The target is a stress-response A/B barrel domain-containing protein from Oceanospirillales.

Target sequence: MIQHVVLFKLKPDATREQITVMDQSLAALCHSVEGLLFYSGGPNNSPENLERGYNFGFVMAFTDVKARDNYLPHPEHERVKEIIGELLLDAEDNVLVYDYEI

Starting nanobody binder, numbered sequentially along its chain: QVQLVESGGGLVQAGGSLRLSCAASGLTSGILATGWFRQAPGKEREFVAAITWDGRTYYADSVKGRFTISRDNSKNTQYLQMNSLKPEDTAVYYCAAVRFSEDSPFLLEAYWGQGTQVTVSS

Modelled complex:
């Protein structure tokens, strides 16, 4: 199984409504992407001030490497990336991705 | 902690059927998905089938239409019905489960059974 961890730096003016649409669009991928087992995402609420500018995060679980690899270019994922792209801070490090086998 | 115990493996002739069971115990209320993987000698472990907490099912292409995963929530048990078995289905079958970590709720943890041998003779 593959755990897919993603952190975003969203624009400070991204609205609660825009973030909700993004979150719902990501969650809906569970119903269109083969082997996408689970999604959970949300805004940072840690009081520790250790987020380093990353203010939204999510996790996905995939059945295997094949499912994860098929997800990356998936047409539904590409549509969601357009929504995400409008909300991302304009910075080189606005997305952090970390995948590992479980 | 989650503990997984497989049963139902054995020797069967090609074209036959077997039903594998996986009983879960311990901290089972947070399980997000359960499933089966298999490993043949000298091969990497491969995905076979999964069922999610909300009832979605996934199958490897090699077993689609022949294998069916199901769940009995009252018994914390999931089943793999294997029909039209082929010699290429010969492997050790592992039950797996995934849940959020107790110590790091952002992270997922996988739990694995000990495996059950399935042998399909031609």
């Amino acid at each position: 199984m593959i755990q897919h961890v993603v952190l975003f730096k969203l624009k400070p003016d991204a609205t609660r409504e825009q973030i909700t649409v993004m979150d719902q669009s990501l969650a809906a991928l569970c119903h269109s992407v083969e082997g996408l087992l689970f999604y959970s995402g949300g805004p940072n609420n840690s009081p520790e001030n250790l987020e380093r500018g990353y203010n939204f995060g999510f996790v996905m679980a995939f059945t295997d490497v094949k499912a994860r690899d098929n997800y990356l270019p998936h047409p539904e994922h590409e549509r969601v990336k357009e929504i995400i792209g409008e909300l991302l801070l304009d910075a080189e490090d606005n997305v952090l991705v970390y995948d590992y086998e479980i | 902690q989650v503990q997984l115990v497989e049963s139902g493996g054995g020797l069967v002739q090609a074209g036959g059927s077997l039903r594998l069971s996986c009983a879960a115990s311990g901290l089972t209320s947070g399980i997000l998905a359960t499933g089966w993987f298999r490993q043949a000698p000298g091969k990497e472990r491969e995905f076979v089938a999964a069922i999610t907490w909300d009832g979605r099912t996934y199958y490897a292409d090699s077993v689609k239409g022949r294998f069916t995963i199901s769940r009995d929530n009252s018994k914390n048990t999931q089943y793999l019905q294997m029909n039209s078995l082929k010699p290429e289905d010969t492997a050790v079958y592992y039950c797996a489960a995934v849940r959020f970590s107790e110590d790091s709720p952002f992270l997922l943890e996988a739990y694995w059974g000990q495996g059950t041998q399935v042998t399909v003779s031609s």

None of these binders was made or tested, and all structures and binding effects were computed.

The first mutant changed the binder's leucine 32 to valine, in CDR1, and predicted affinity rose. Both side chains rested against the target's Phe38, so the shorter valine preserved the hydrophobic contact. Meanwhile, the binder's Leu108 gained a contact with Phe38 and lost one with the target's Ala61, suggesting that the smaller residue let its neighbours settle differently. This mutant became the parent, the design on which further swaps were made.

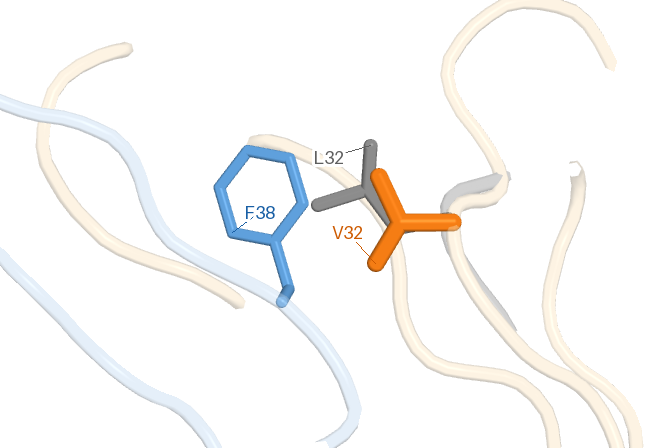
Leucine 32 to valine beside the target's Phe38, with the old side chain in gray, the new one in orange and target residues in blue. Only one of the repeated predictions is pictured each time, with dashes for its possible hydrogen bonds; the text counts only contacts that most of the models share.

Next came tyrosine 58 to tryptophan in CDR2, together with phenylalanine 106 to leucine in CDR3. The modelled interaction got weaker. Tyr58 had hydrogen-bonded to the backbone of the target's Cys30 and Leu36, whereas tryptophan lay against Val33, Glu34 and Gly35 without those bonds. Phe106 had covered the target's Val5, Gly57 and Phe58, but leucine only grazed Gln3, Ser40 and Val59. Either loss could have been responsible.

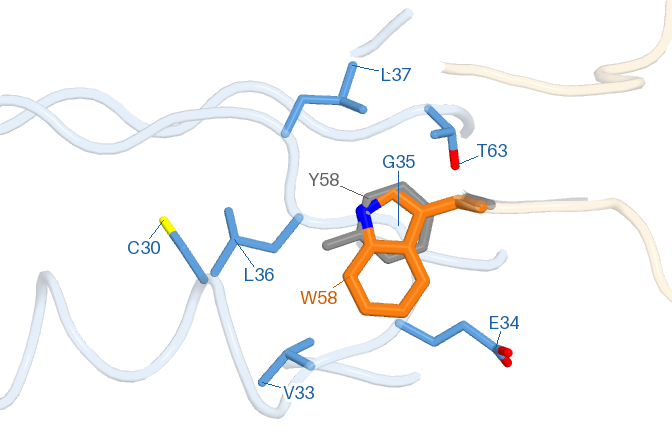
Tyrosine 58 to tryptophan, with the target's Cys30, Val33 to Leu37, and Thr63.

Changing only tyrosine 58 to asparagine had a negative predicted effect. The short amide still touched the target's Leu37 and formed a hydrogen bond to the Gly35 backbone, but it gave up the bonds to Cys30 and Leu36 and the contact with Glu34. The binder's Leu108 also left the target's Phe38. In this parent, the long phenol apparently supplied more than asparagine could replace.

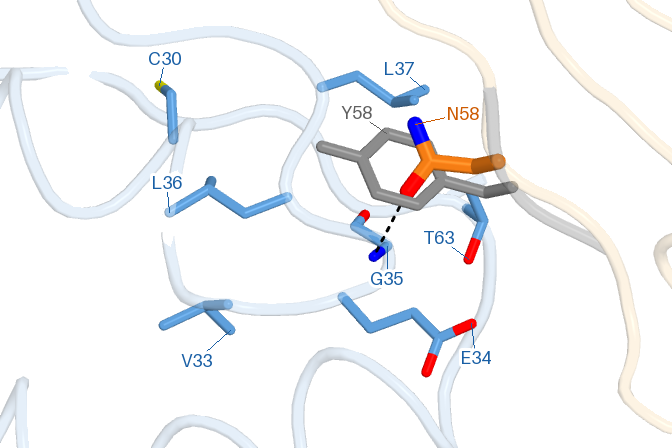
Tyrosine 58 to asparagine near the target's Cys30, Gly35, Leu36 and Leu37.

Swapping aspartate 103 to glutamate in CDR3 left predicted affinity about the same. Neither acidic side chain made a lasting contact with the target, so the extra methylene group probably had nothing to act on. The parent was retained.

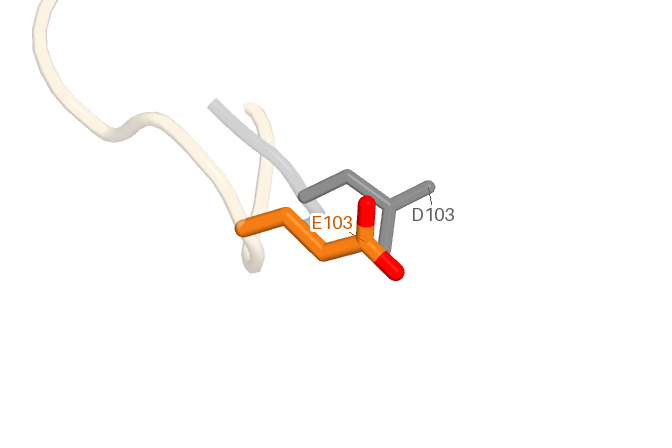
Aspartate 103 to glutamate, with no target residue near enough to be drawn.

Two CDR1 swaps followed, isoleucine 31 to valine and alanine 33 to phenylalanine, and the modelled interaction got stronger. Residue 31 had no steady contact in either form. Ala33 had reached only the target's Leu37, while the phenyl ring spanned Met1, Leu37, Phe38 and Ala61, a nonpolar surface well suited to it. The binder's Phe47 and Ala50 also met Leu37, although its Arg56 lost a hydrogen bond to the Cys30 backbone. The ring was the likelier source of the gain, but neither swap was tried alone. Both were carried into the new parent.

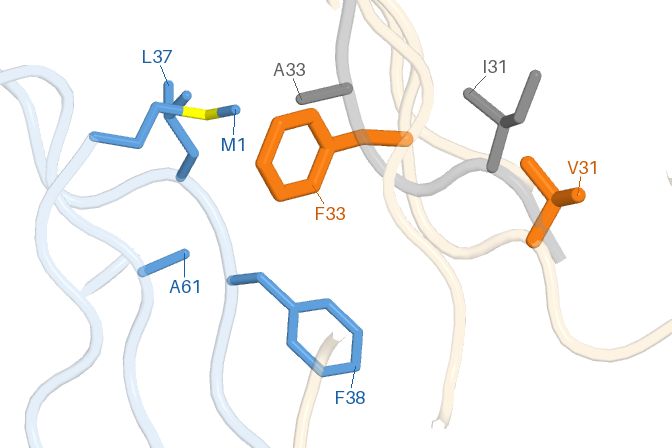
Alanine 33 to phenylalanine and isoleucine 31 to valine, with the target's Met1, Leu37, Phe38 and Ala61.

With leucine 108 to tryptophan in CDR3, predicted affinity fell sharply. Leu108 had fitted against the target's Gln3, Phe38 and Val59 while its backbone hydrogen-bonded to Gln3. The mutant could not be placed reliably on the target, so its contacts were unknown. The bulky indole may have been too large for the space that leucine occupied.

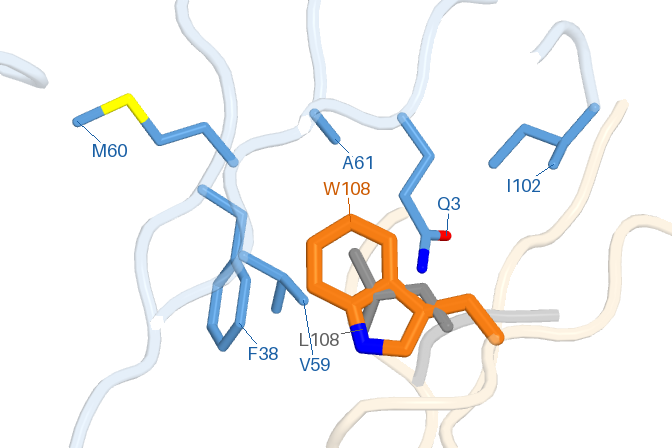
Leucine 108 to tryptophan among the target's Gln3, Phe38, Val59 and Ala61.

The predicted effect of phenylalanine 106 to serine was negative. The ring had lain across the target's Val5, Gly57, Phe58 and Val59, all on β-strands, whereas serine merely brushed Val59. A small polar side chain presumably left this hydrophobic patch uncovered.

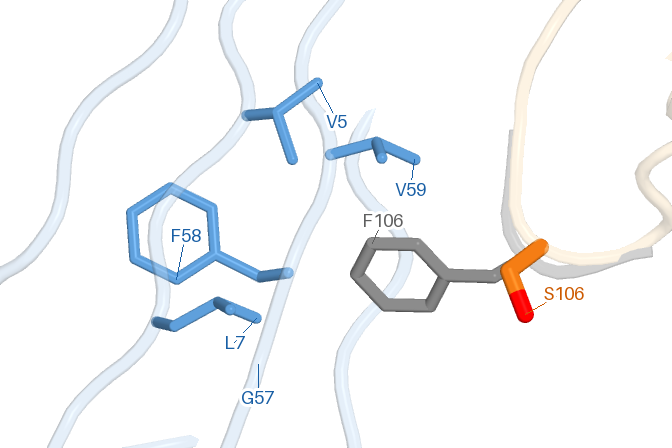
Phenylalanine 106 to serine, facing the target's Val5, Leu7, Gly57, Phe58 and Val59.

Changing phenylalanine 106 to arginine also weakened the modelled interaction. Despite its length, arginine kept only a faint contact with the target's Val59. Size alone was evidently not enough, and the nonpolar patch offered no obvious partner for a positive charge.

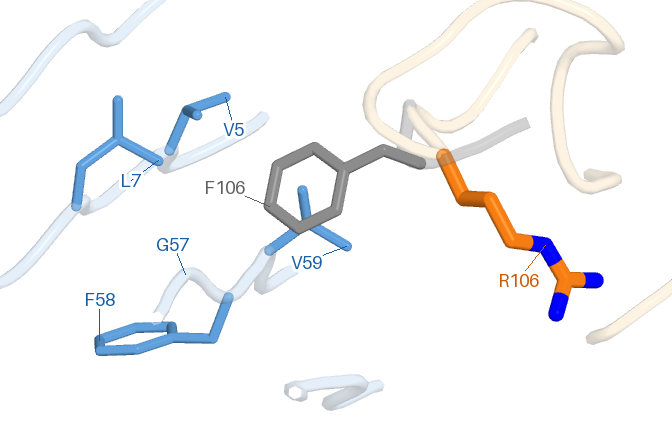
Phenylalanine 106 to arginine beside the target's Val5, Leu7 and Gly57 to Val59.

Tyrosine 58 to asparagine was then tried in the parent carrying Val31 and Phe33, and predicted affinity rose. Here Tyr58 had already lost its hydrogen bond to the target's Leu36 and its contacts with Glu34 and Gly35, retaining the bond to Cys30 and the contact with Leu37. Asparagine kept only the latter, but the binder's Arg56 gained a hydrogen bond to the Leu37 backbone. With less left to lose, the same swap that had hurt earlier may now have been a favorable trade. This mutant became the parent.

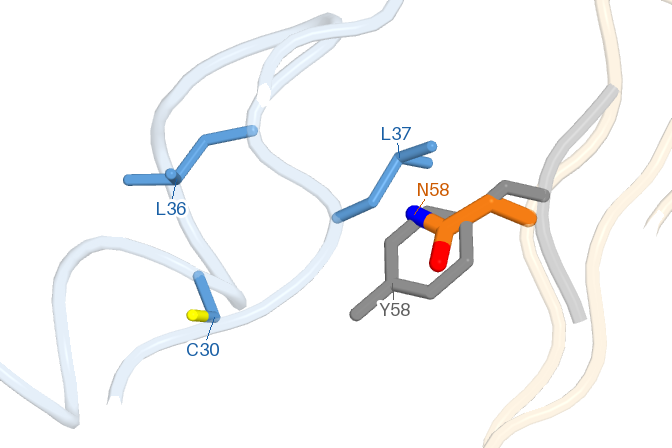
Tyrosine 58 to asparagine, with the target's Cys30, Leu36 and Leu37.

A CDR3 mutant combined phenylalanine 100 to isoleucine with phenylalanine 106 to tyrosine. Its predicted effect was strongly negative. Residue 100 still met the target's Phe38 but no longer reached Ser40. Tyr106 hydrogen-bonded to the target's Gln3 and to the backbone of Gly42 and Gly57, yet lost the ring's contacts with Val5, Leu7 and Val59. The binder's Leu107 came away from Val5 as well. The new polar bonds apparently could not make up for the lost hydrophobic packing, though the blame could not be divided between the swaps.

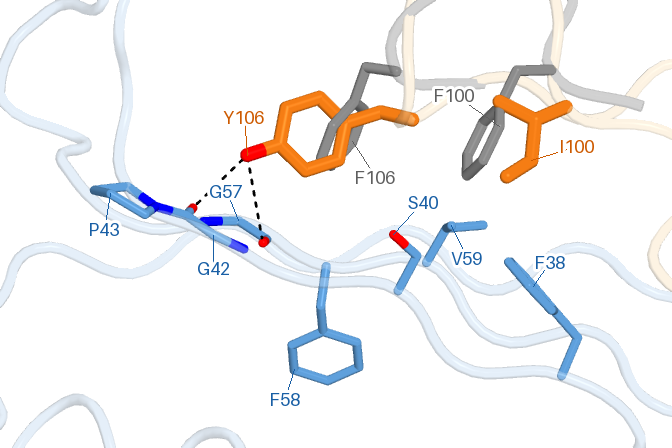
Phenylalanine 100 to isoleucine and phenylalanine 106 to tyrosine near the target's Phe38, Ser40, Gly42 and Gly57 to Val59.

When CDR2 was changed from alanine 50 to lysine, the modelled interaction got weaker. Lysine kept alanine's contact with the target's Leu37 and added a hydrogen bond to its backbone. However, the binder's Arg56 lost its own bond there, Asn58 left Leu37, and Phe33 lost the target's Ala61. The long side chain seemed to gain its bond by crowding out its neighbours.

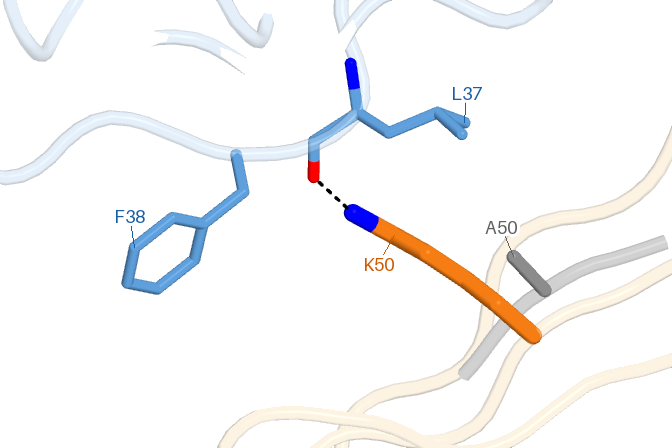
Alanine 50 to lysine beside the target's Leu37 and Phe38.

Predicted affinity fell for the pairing of arginine 56 to serine in CDR2 with phenylalanine 106 to leucine. Arg56 had leaned on His31 in a target helix and bonded to the Leu37 backbone, while serine made no lasting contact. Leu106 held on to the target's Phe58 and Val59 but lost Val5, Leu7 and Gly57. Both swaps removed interactions, so the cost of losing arginine alone remained unknown.

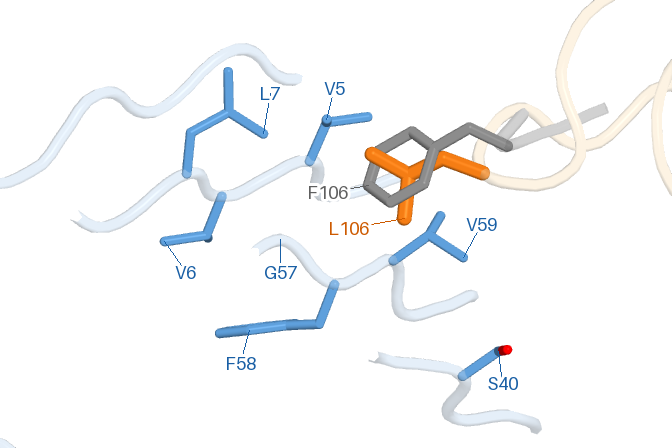
Phenylalanine 106 to leucine, with the target's Val5 to Leu7, Ser40 and Gly57 to Val59.

Aspartate 103 to glutamate, repeated in this parent, had an essentially neutral predicted effect. As before, neither side chain engaged the target steadily, and the swap was not kept.

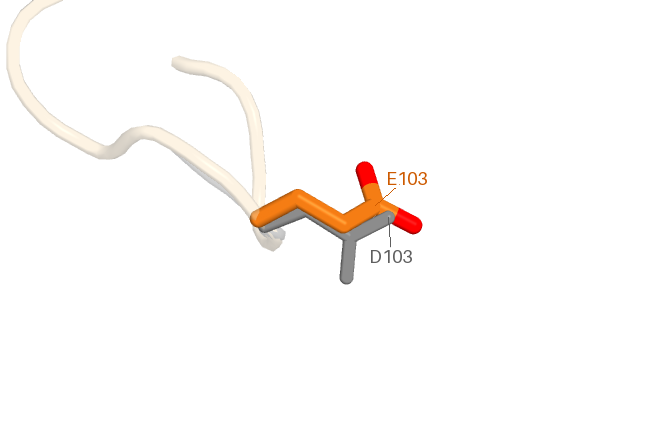
Aspartate 103 to glutamate, without any target residue in drawing range.

After the swap of threonine 34 to methionine in CDR1, the modelled interaction was about as strong as before. Although it came right after the binder's Phe33, residue 34 made no persistent target contact in either form. The added hydrophobic length probably found no surface to cover, and the parent stayed as it was.

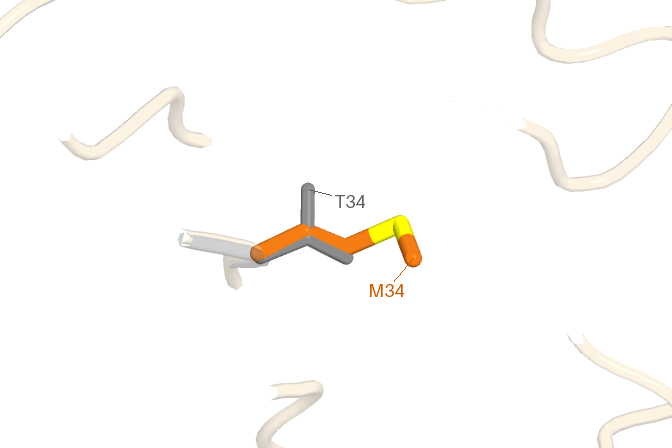
Threonine 34 to methionine, with no target residue close enough to show.

Combining valine 32 to leucine with phenylalanine 106 to methionine made predicted affinity fall steeply. Residue 32 still touched the target's Phe38, while Met106 kept Gly57 and Phe58 but lost Val5, Leu7 and Val59. A flexible chain was probably a poor substitute for the flat ring, and undoing the earlier favorable swap at 32 may have added to the loss.

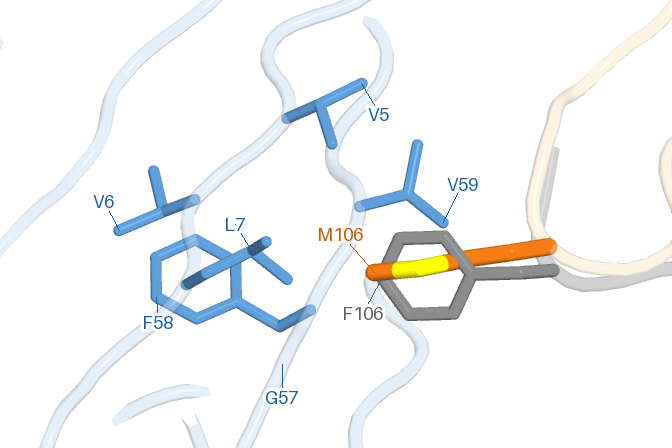
Phenylalanine 106 to methionine near the target's Val5 to Leu7 and Gly57 to Val59.

Another mutant carried threonine 52 to tyrosine in CDR2 and leucine 108 to tyrosine in CDR3. The modelled interaction got much weaker. In the parent, Thr52 had only skimmed the target's Leu37, whereas Leu108 sat against Gln3, Phe38 and Val59. No dependable binding arrangement emerged for the mutant. The resemblance to the tryptophan result suggested that position 108 had little room for an aromatic ring, but Tyr52 could also have contributed.

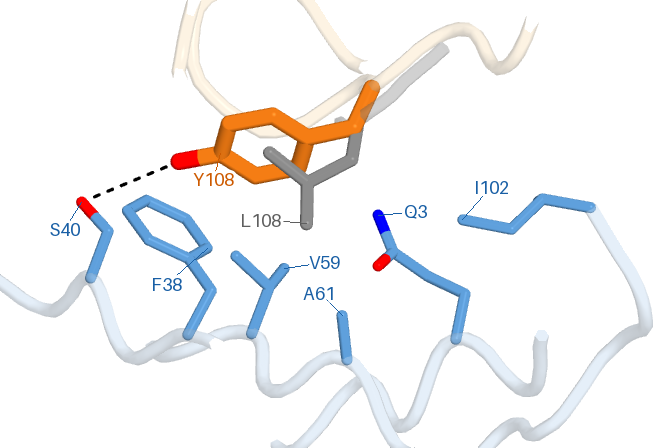
Leucine 108 to tyrosine among the target's Gln3, Phe38, Ser40, Val59, Ala61 and Ile102.

On its own, phenylalanine 106 to leucine had a negative predicted effect. Leucine preserved the contacts with the target's Gly57, Phe58 and Val59 but did not extend to Val5 and Leu7. Being hydrophobic was therefore not sufficient, and the breadth of the ring seemed necessary to cover the whole patch.

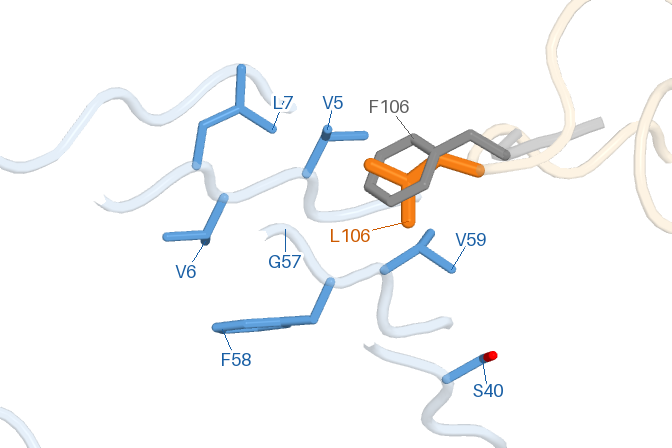
Phenylalanine 106 to leucine against the target's Val5, Leu7, Gly57, Phe58 and Val59.

Changing valine 98 to threonine in CDR3 lowered predicted affinity. Valine had nestled against the target's Met1, and threonine made only marginal contact with it. The two side chains are similar in shape, so the likely cause was the replacement of a methyl group by a hydroxyl next to a nonpolar partner.

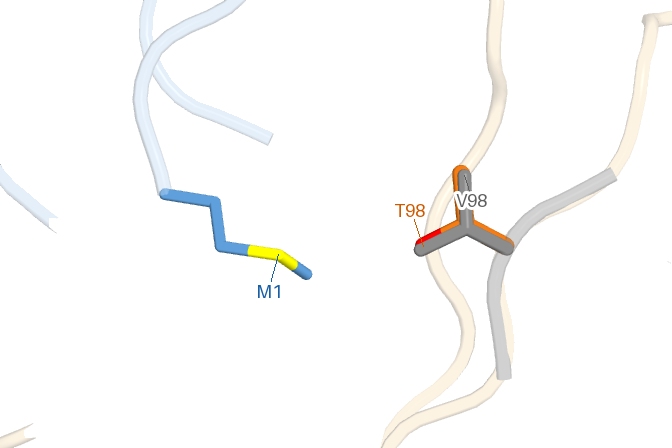
Valine 98 to threonine beside the target's Met1.

For phenylalanine 100 to methionine, the predicted effect was large and negative. Like isoleucine before it, methionine kept the target's Phe38 but lost Ser40. Further along CDR3, Phe106 lost the target's Val59 and Leu107 lost Val5. These wider changes suggested that the ring at 100 helped position the loop as well as touching the target itself.

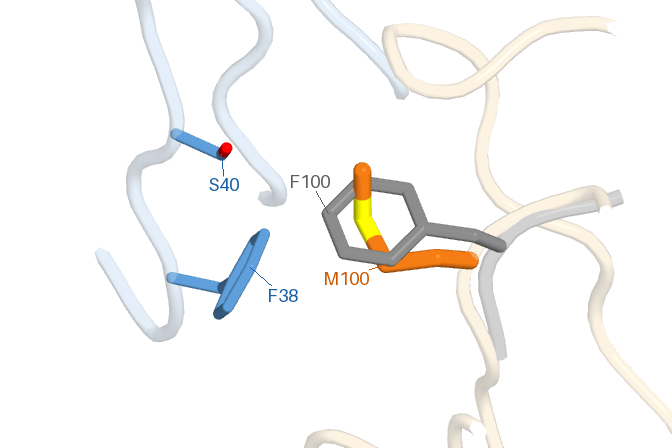
Phenylalanine 100 to methionine, with the target's Phe38 and Ser40.

The best design overall was the last parent, which carried isoleucine 31 to valine, leucine 32 to valine, alanine 33 to phenylalanine and tyrosine 58 to asparagine. Its interface was modelled with confidence, and its predicted affinity was far above that of the starting nanobody.

Final sequence: QVQLVESGGGLVQAGGSLRLSCAASGLTSGVVFTGWFRQAPGKEREFVAAITWDGRTNYADSVKGRFTISRDNSKNTQYLQMNSLKPEDTAVYYCAAVRFSEDSPFLLEAYWGQGTQVTVSS

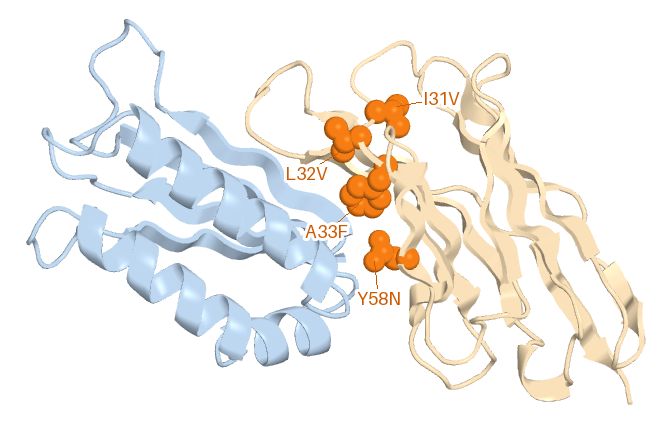
The whole final complex, with the target in pale blue, the binder in pale orange and the side chains that differ from the start as orange spheres.

Against this target, the predictions favored close hydrophobic coverage of the β-strands, much of it from CDR3. They preferred phenylalanine at binder position 106, over the target's Val5, Leu7 and Gly57 to Val59, and at 100, against Phe38 and Ser40. Leucine suited position 108, where the backbone bonded to the target's Gln3. Valine suited 98, which joined the framework's Phe37 and Trp112 around the target's Met1.

In CDR1, the favored combination was a compact valine at 32 against the target's Phe38 and a phenylalanine at 33, introduced along with Val31, spanning Met1, Leu37, Phe38 and Ala61. In CDR2, a small Ala50 appeared to leave room for Arg56 to bond to the target's Leu37 backbone. Asparagine was preferred at 58 only after the swaps at 31 and 33.

The predictions argued against replacing the rings at 100 and 106, putting a bulky aromatic at 108, adding polarity at 98 or placing lysine at 50. New hydrogen bonds did not pay where existing packing was lost, and the swaps at 34 and 103, which had no steady target contact, made little difference.